# Designing a minibinder against a DUF5678 domain-containing protein

Our target is a DUF5678 domain-containing protein from Planctomycetota.

Target sequence: MNMQEFLKNRQQFCPDELAKYAGKFVAWSPDGSRILASDDDEFRLDATIKASGHDPADVLVSFVPYPDEVILGGGGIVE

Starting binder: SDYVTKLINIPLKDSLEMQRKAGSDEELNELVVPYMNDYIKKELPGYRRLEMTFYLKPSGAIRAEILLKKQ

Co-folded model of the target and the binder:
Amino acid sequence: MNMQEFLKNRQQFCPDELAKYAGKFVAWSPDGSRILASDDDEFRLDATIKASGHDPADVLVSFVPYPDEVILGGGGIVE
Amino acid sequence: SDYVTKLINIPLKDSLEMQRKAGSDEELNELVVPYMNDYIKKELPGYRRLEMTFYLKPSGAIRAEILLKKQ
């Protein structure tokens, strides 16, 4: 996986479309451009990823925050 | 892939304590960073942290989303 490409594409994902997944775990395509699966249960998401023909080990997962959660910042990216 | 994302819920007590000490969101972030780095060192040995994002819940609890690479 190309992490630079993944992060760039994920950052560009439409915010309004992403907001539809609020409160769910989402599985990203390896290039970060598409959501392959979603589920509110992290363990069930692995099964959904497998059922869609992907290996969960090759897929990164994010949690989409609820609209009433506030982003504080973070630790930054470390090489 | 050696990359993994982990979601860590910081206990409400610790979350509120850091909020009480901080005078701003920037100061709060500066307290949460070392808290989570220590957690990663103790609980996730063998991983290198690439990115962390912190979210504040309405309850006052803080959730960290951590992008990691296995070493």

Every structure and outcome here is a computed prediction, and real binding may differ.

## Tyr3His and Pro58Met

The starting binder is our first template. Its Tyr3, on strand 1, rests against target Met1, Met3 and Leu60, while its loop residue Pro58 meets target Asp68. Substituting histidine and methionine yields a binder predicted to grip far less firmly. It cannot be placed reliably, so we cannot tell which substitution matters.

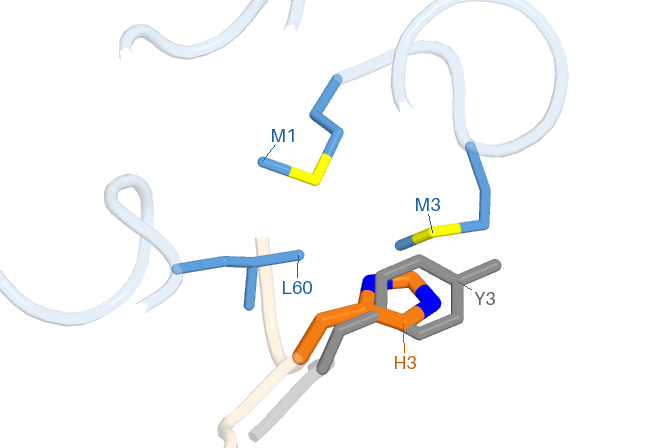
Tyr3His beside target Met1, Met3 and Leu60, with the old side chain gray, the new orange and the target blue. These views use one predicted model apiece and draw its polar contacts as dashes; the text goes by what most predictions agree on, which may be fewer bonds.

## Asp25Glu, Leu28Val and Phe54Leu

On helix 2, Asp25 grazes target Leu72 and Leu28 leans on it. Phe54, on strand 2, covers target Leu72 and Gly74. The predicted effect of these substitutions is unfavorable. Glu25 reaches Leu72, but Val28 nearly loses it, and Leu54 gives up Gly74 and a backbone hydrogen bond to target Gly73. Smaller hydrophobic side chains probably cover this stretch poorly.

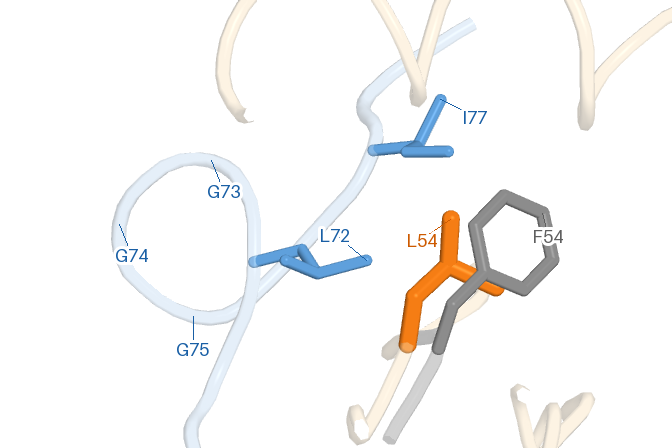
Phe54Leu beside target Leu72, Gly73 and Gly74.

## Glu51Leu and Pro58Lys

Glu51, on strand 2, forms a salt bridge with target Arg10, and Pro58 touches target Asp68. The binder bearing leucine and lysine here is expected to stick worse than the template. Its placement is uncertain, leaving no contacts to explain why.

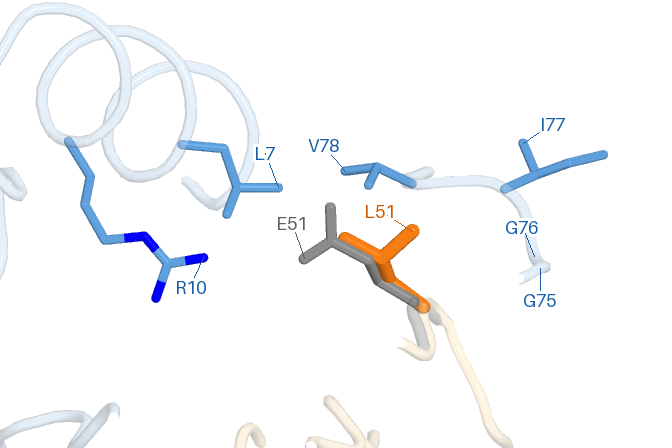
Glu51Leu near target Leu7, Arg10 and Ile77.

## Leu7Phe

The binder's Leu7, on strand 1, lies against target Phe25 and Phe63. Phenylalanine yields a binder modelled to grip far more firmly. The ring keeps both aromatic partners and adds target Glu42, Val61 and Ser62, probably filling space that leucine leaves empty. This design becomes the template.

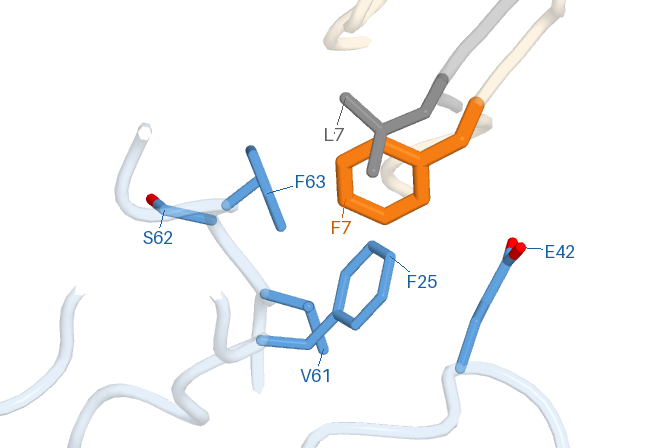
Leu7Phe among target Phe25, Glu42, Val61, Ser62 and Phe63.

## Asp25Tyr, Lys57His and Arg63Met

Asp25 now touches target Leu72, and Lys57, on strand 2, meets target Glu69. Arg63, on strand 3, only brushes target Phe25 and Phe63. Together, the substitutions are predicted to favor binding. Tyr25 spans target Val70 and Leu72, His57 stays with Glu69, and Met63 settles against both phenylalanines. Trading charges for hydrophobic contact plausibly helps, though no substitution is tested alone. All three enter the template.

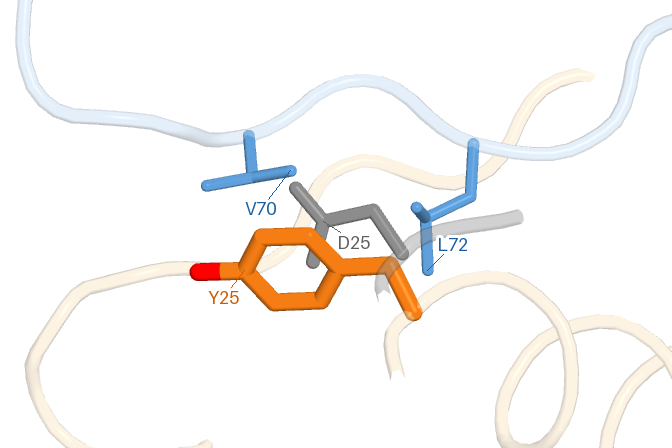
Asp25Tyr beside target Val70 and Leu72.

## Pro58Phe

Pro58 sits against target Asp68. With phenylalanine there, the binder is expected to stick far worse than the template. The ring hardly reaches Asp68. Proline's rigidity may shape this loop, which would also fit the methionine and lysine designs.

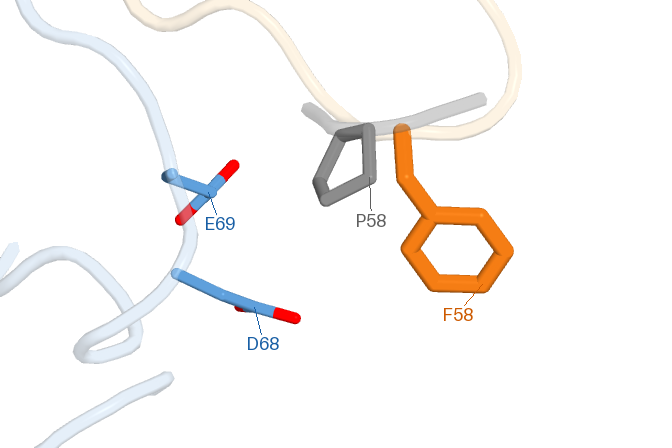
Pro58Phe near target Asp68 and Glu69.

## Phe7Leu

Phe7 nestles among target Phe25, Glu42 and Val61 through Phe63. Returning to leucine yields a binder with a far weaker predicted grip. No dependable binding arrangement emerges, suggesting that the template still relies on the ring.

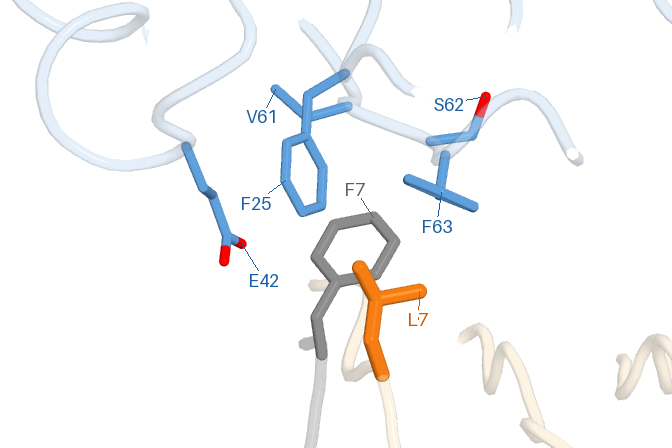
Phe7Leu among target Phe25, Glu42, Val61, Ser62 and Phe63.

## Leu50Tyr

Leu50, on strand 2, touches target Ile77 and pairs with its backbone. The computed effect of tyrosine is roughly neutral. Tyr50 keeps Ile77 and reaches target Met3, while the backbone bond shifts to target Val78, apparently for little net gain. The template keeps leucine.

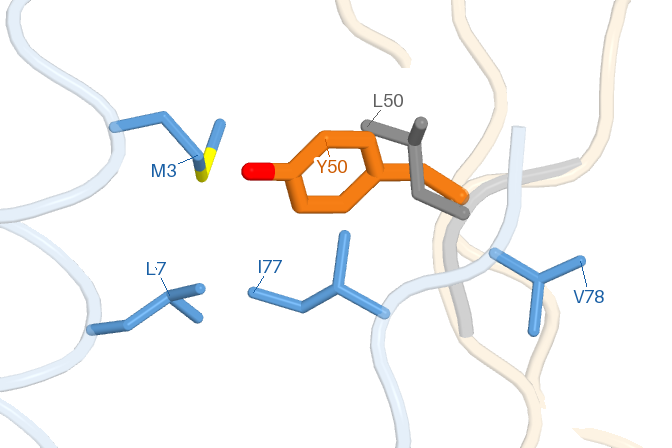
Leu50Tyr near target Met3, Ile77 and Val78.

## Tyr55Arg

Tyr55, on strand 2, lies against target Phe63, Pro65 and Ile71 and hydrogen-bonds to Phe63's backbone. The binder bearing arginine is predicted to stick far worse. Arg55 gains a salt bridge to target Glu69 but loses Pro65 and the hydrogen bond, and binder Met63 loses both phenylalanines. A charge pair seems a poor exchange for that packing.

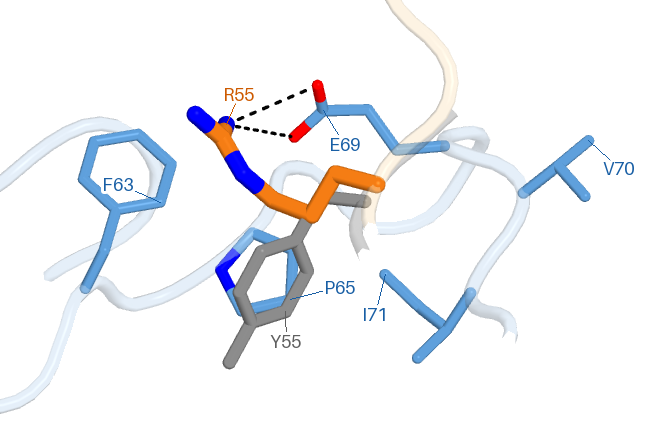
Tyr55Arg among target Phe63, Pro65, Glu69 and Ile71.

## Tyr3Met, Arg48Met and Phe54Leu

Tyr3 touches target Met1, Met3 and Leu60. On strand 2, Arg48 meets target Glu79, and Phe54 covers target Leu72 and Gly73. These substitutions yield a binder expected to hold far less firmly than the template. The new methionine at 3 retains only target Met3, Met48 finds no lasting partner, and Leu54 loses Gly73. The losses may add up.

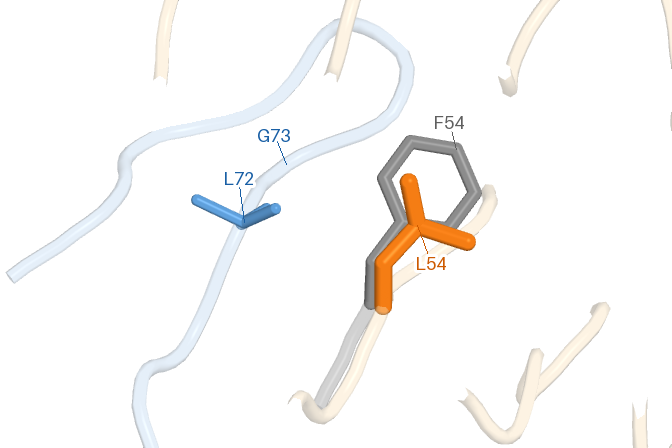
Phe54Leu beside target Leu72 and Gly73.

## Tyr3Val, Leu28Val and Phe54Leu

Again Tyr3 contacts target Met1, Met3 and Leu60, while Leu28 and Phe54 share target Leu72. The predicted effect of shrinking all three is strongly unfavorable. Val3 loses Met1, Val28 scarcely reaches Leu72, and Leu54 loses target Gly73. These side chains are still hydrophobic, so size and shape probably matter.

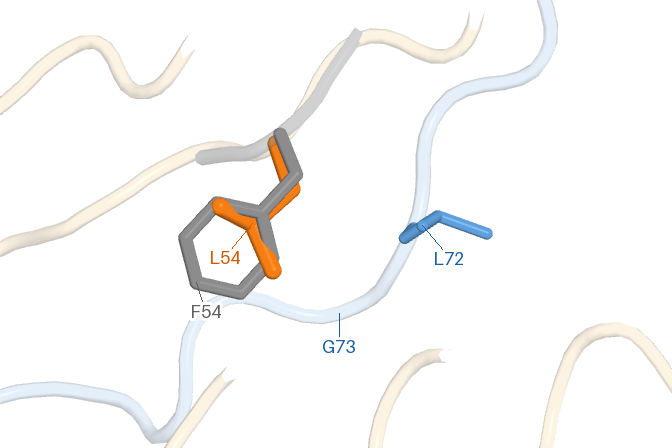
Phe54Leu next to target Leu72 and Gly73.

## Tyr3Asp and Phe7Met

Tyr3 covers the target's patch around Met3 and Leu60, and Phe7 the one around Phe25 and Phe63. The binder bearing aspartate and methionine is modelled to stick far worse. Its position is unresolved, and losing either ring could be responsible.

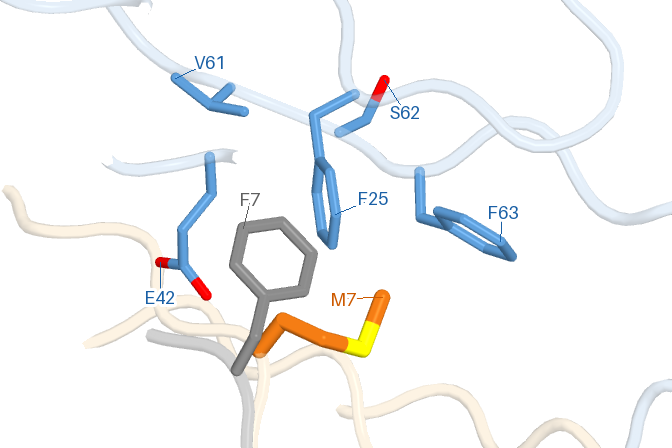
Phe7Met near target Phe25 and Phe63, with the variant laid onto the earlier design's pose.

## Leu50Tyr and Glu51Leu

Leu50 touches target Ile77, and Glu51 pairs with target Arg10. Substituting both yields a binder predicted to grip more firmly than the template. Tyr50 again reaches target Met3, while Leu51 trades the salt bridge for target Leu7 and Ile77. Since Tyr50 alone is about neutral, Leu51's hydrophobic contact likely supplies the gain, at least alongside tyrosine. Its earlier setback may reflect Pro58Lys or the different template. We carry both forward.

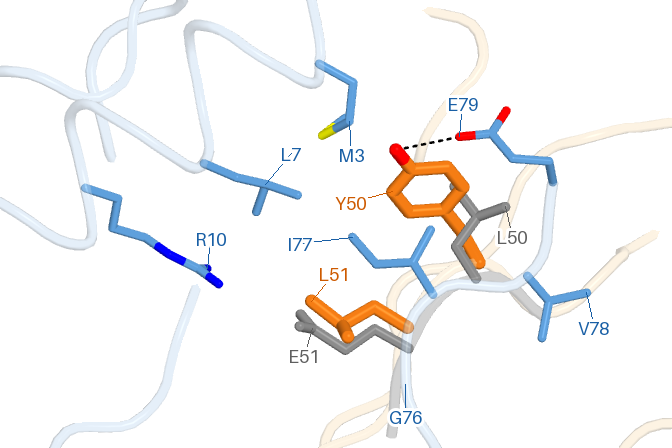
Leu50Tyr and Glu51Leu near target Met3, Leu7, Arg10 and Ile77.

## Phe7Tyr and Arg48Lys

Phe7 sits by target Phe25 and Phe63, while Arg48 just skims target Glu79. The expected effect of these substitutions is strongly unfavorable. Yet Tyr7 keeps its neighbors and hydrogen-bonds to Phe63's backbone, and Lys48 bonds to Glu79's backbone. The contacts do not explain the outcome, though burying a hydroxyl may be costly.

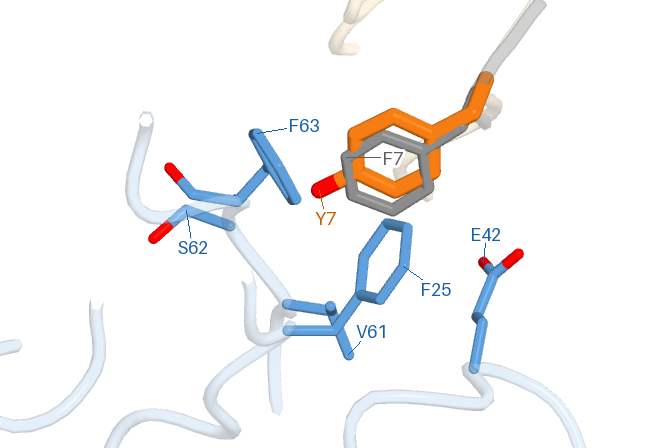
Phe7Tyr among target Phe25, Glu42, Val61, Ser62 and Phe63.

## Asn29Thr and Tyr50Ser

Asn29, on helix 2, hydrogen-bonds to the backbone of target Gly73 and Gly74. Tyr50 contacts target Met3 and Ile77. The binder bearing threonine and serine is predicted to stick far worse. Its placement is unreliable, but both shorter side chains might fall short of their partners.

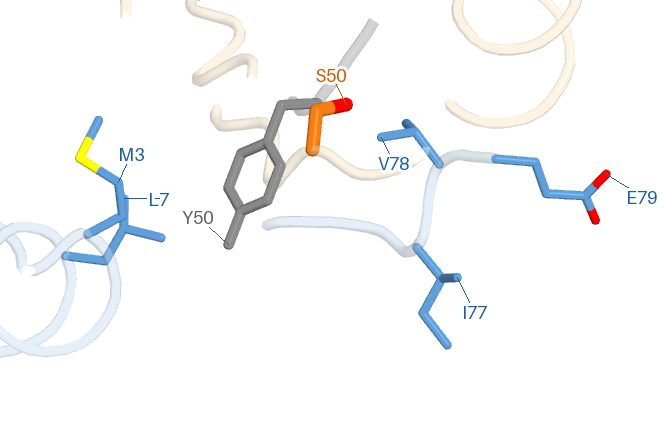
Tyr50Ser near target Met3, Ile77 and Val78.

## Phe7Ala, Met63Phe and Glu65Ile

Phe7 and Met63 share target Phe25 and Phe63. Glu65, on strand 3, touches target Ser62 and hydrogen-bonds to Phe63's backbone. These substitutions yield a binder with a far weaker computed grip. No trustworthy complex emerges. Losing Phe7 could suffice, so we learn little about the other two.

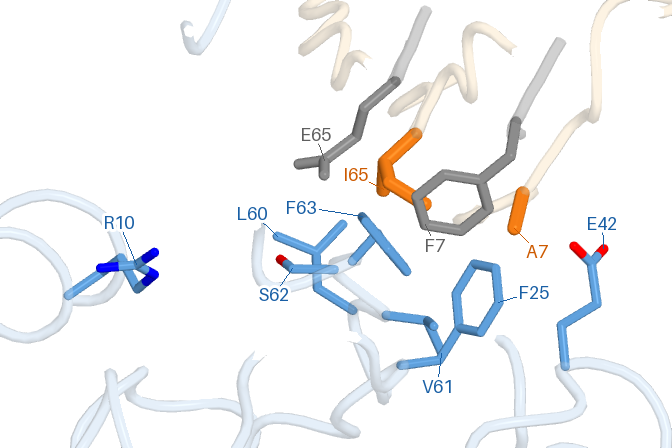
Phe7Ala and Glu65Ile near target Phe25, Ser62 and Phe63.

## Arg49Ile

Arg49, on strand 2, hydrogen-bonds to the backbone of target Gly74 and touches target Val78. The predicted effect of isoleucine is strongly unfavorable. Ile49 only grazes target Gly75 through Ile77, and binder Asn29 also loses its bond to Gly74. Glycines mostly offer backbone, which probably suits a long hydrogen-bond donor better.

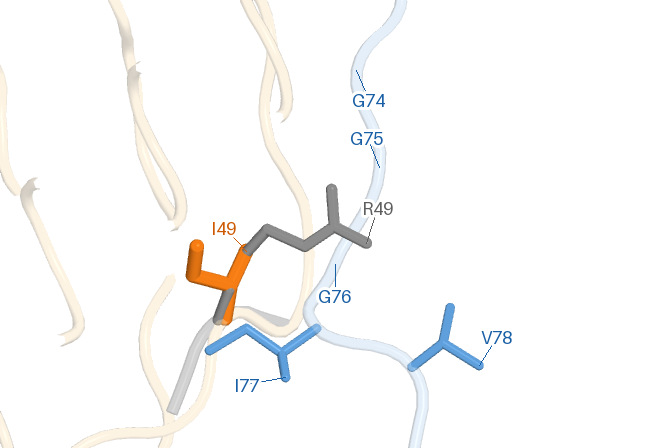
Arg49Ile along target Gly74 through Val78.

## Tyr55Ile and Glu65Ser

Tyr55 covers target Phe63, Pro65 and Ile71, and both it and Glu65 hydrogen-bond to Phe63's backbone. The binder bearing isoleucine and serine is expected to stick worse than the template. Ile55 touches Phe63 and target Glu69 but loses Pro65 and Ile71, while Ser65 has no steady partner. Both hydrogen bonds vanish, which likely contributes.

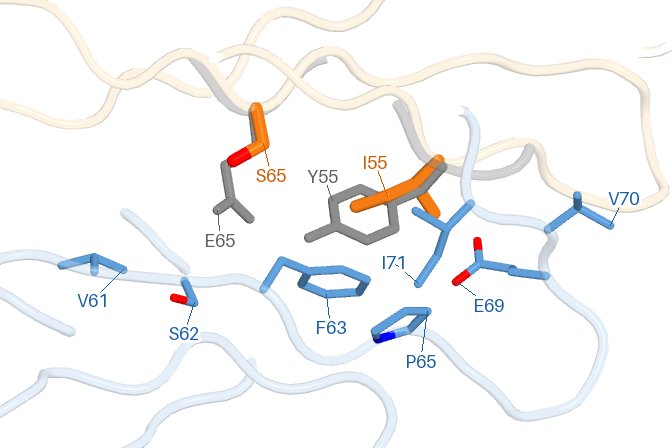
Tyr55Ile and Glu65Ser near target Ser62, Phe63, Pro65 and Ile71.

## What this target wants

The best design carries Leu7Phe, Asp25Tyr, Leu50Tyr, Glu51Leu, Lys57His and Arg63Met. It is predicted to bind far better than the start, with a confidently modelled interface.

Final binder: SDYVTKFINIPLKDSLEMQRKAGSYEELNELVVPYMNDYIKKELPGYRRYLMTFYLHPSGAIMAEILLKKQ

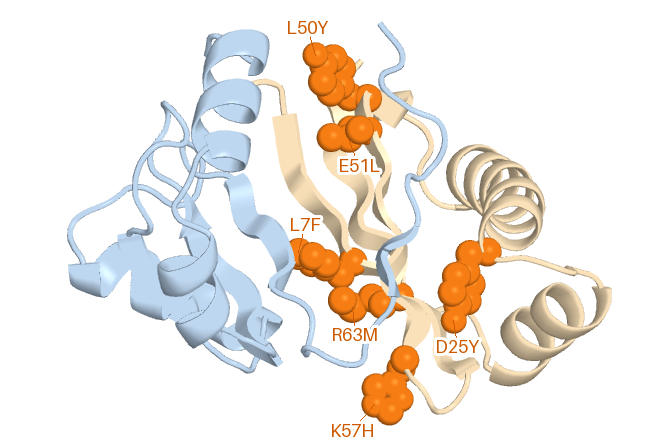
The final complex, with the target pale blue, the binder pale orange and side chains that differ from the start as orange spheres.

The predictions favor a binder whose strand 2 pairs with the target's backbone at Val70, Leu72 and Val78, surrounded by well-fitted hydrophobic side chains. The clearest preferences are binder Phe7 against target Phe25 and Phe63, Tyr55 over target Pro65 and Ile71, Pro58 beside target Asp68, and Arg49 bonding to the target's glycine stretch. With Tyr50 present, leucine suits position 51, facing target Leu7 and Ile77.

Evidence from combined substitutions also favors bulky binder residues at 25, 28 and 54 around target Leu72, tyrosine at 3 against target Met3 and Leu60, and methionine at 63 beside the target's phenylalanines. Asn29 and Glu65 supply hydrogen bonds to target backbone that appear worth keeping.

The predictions argue against shrinking these side chains, replacing the loop proline, or giving up close packing for a salt bridge.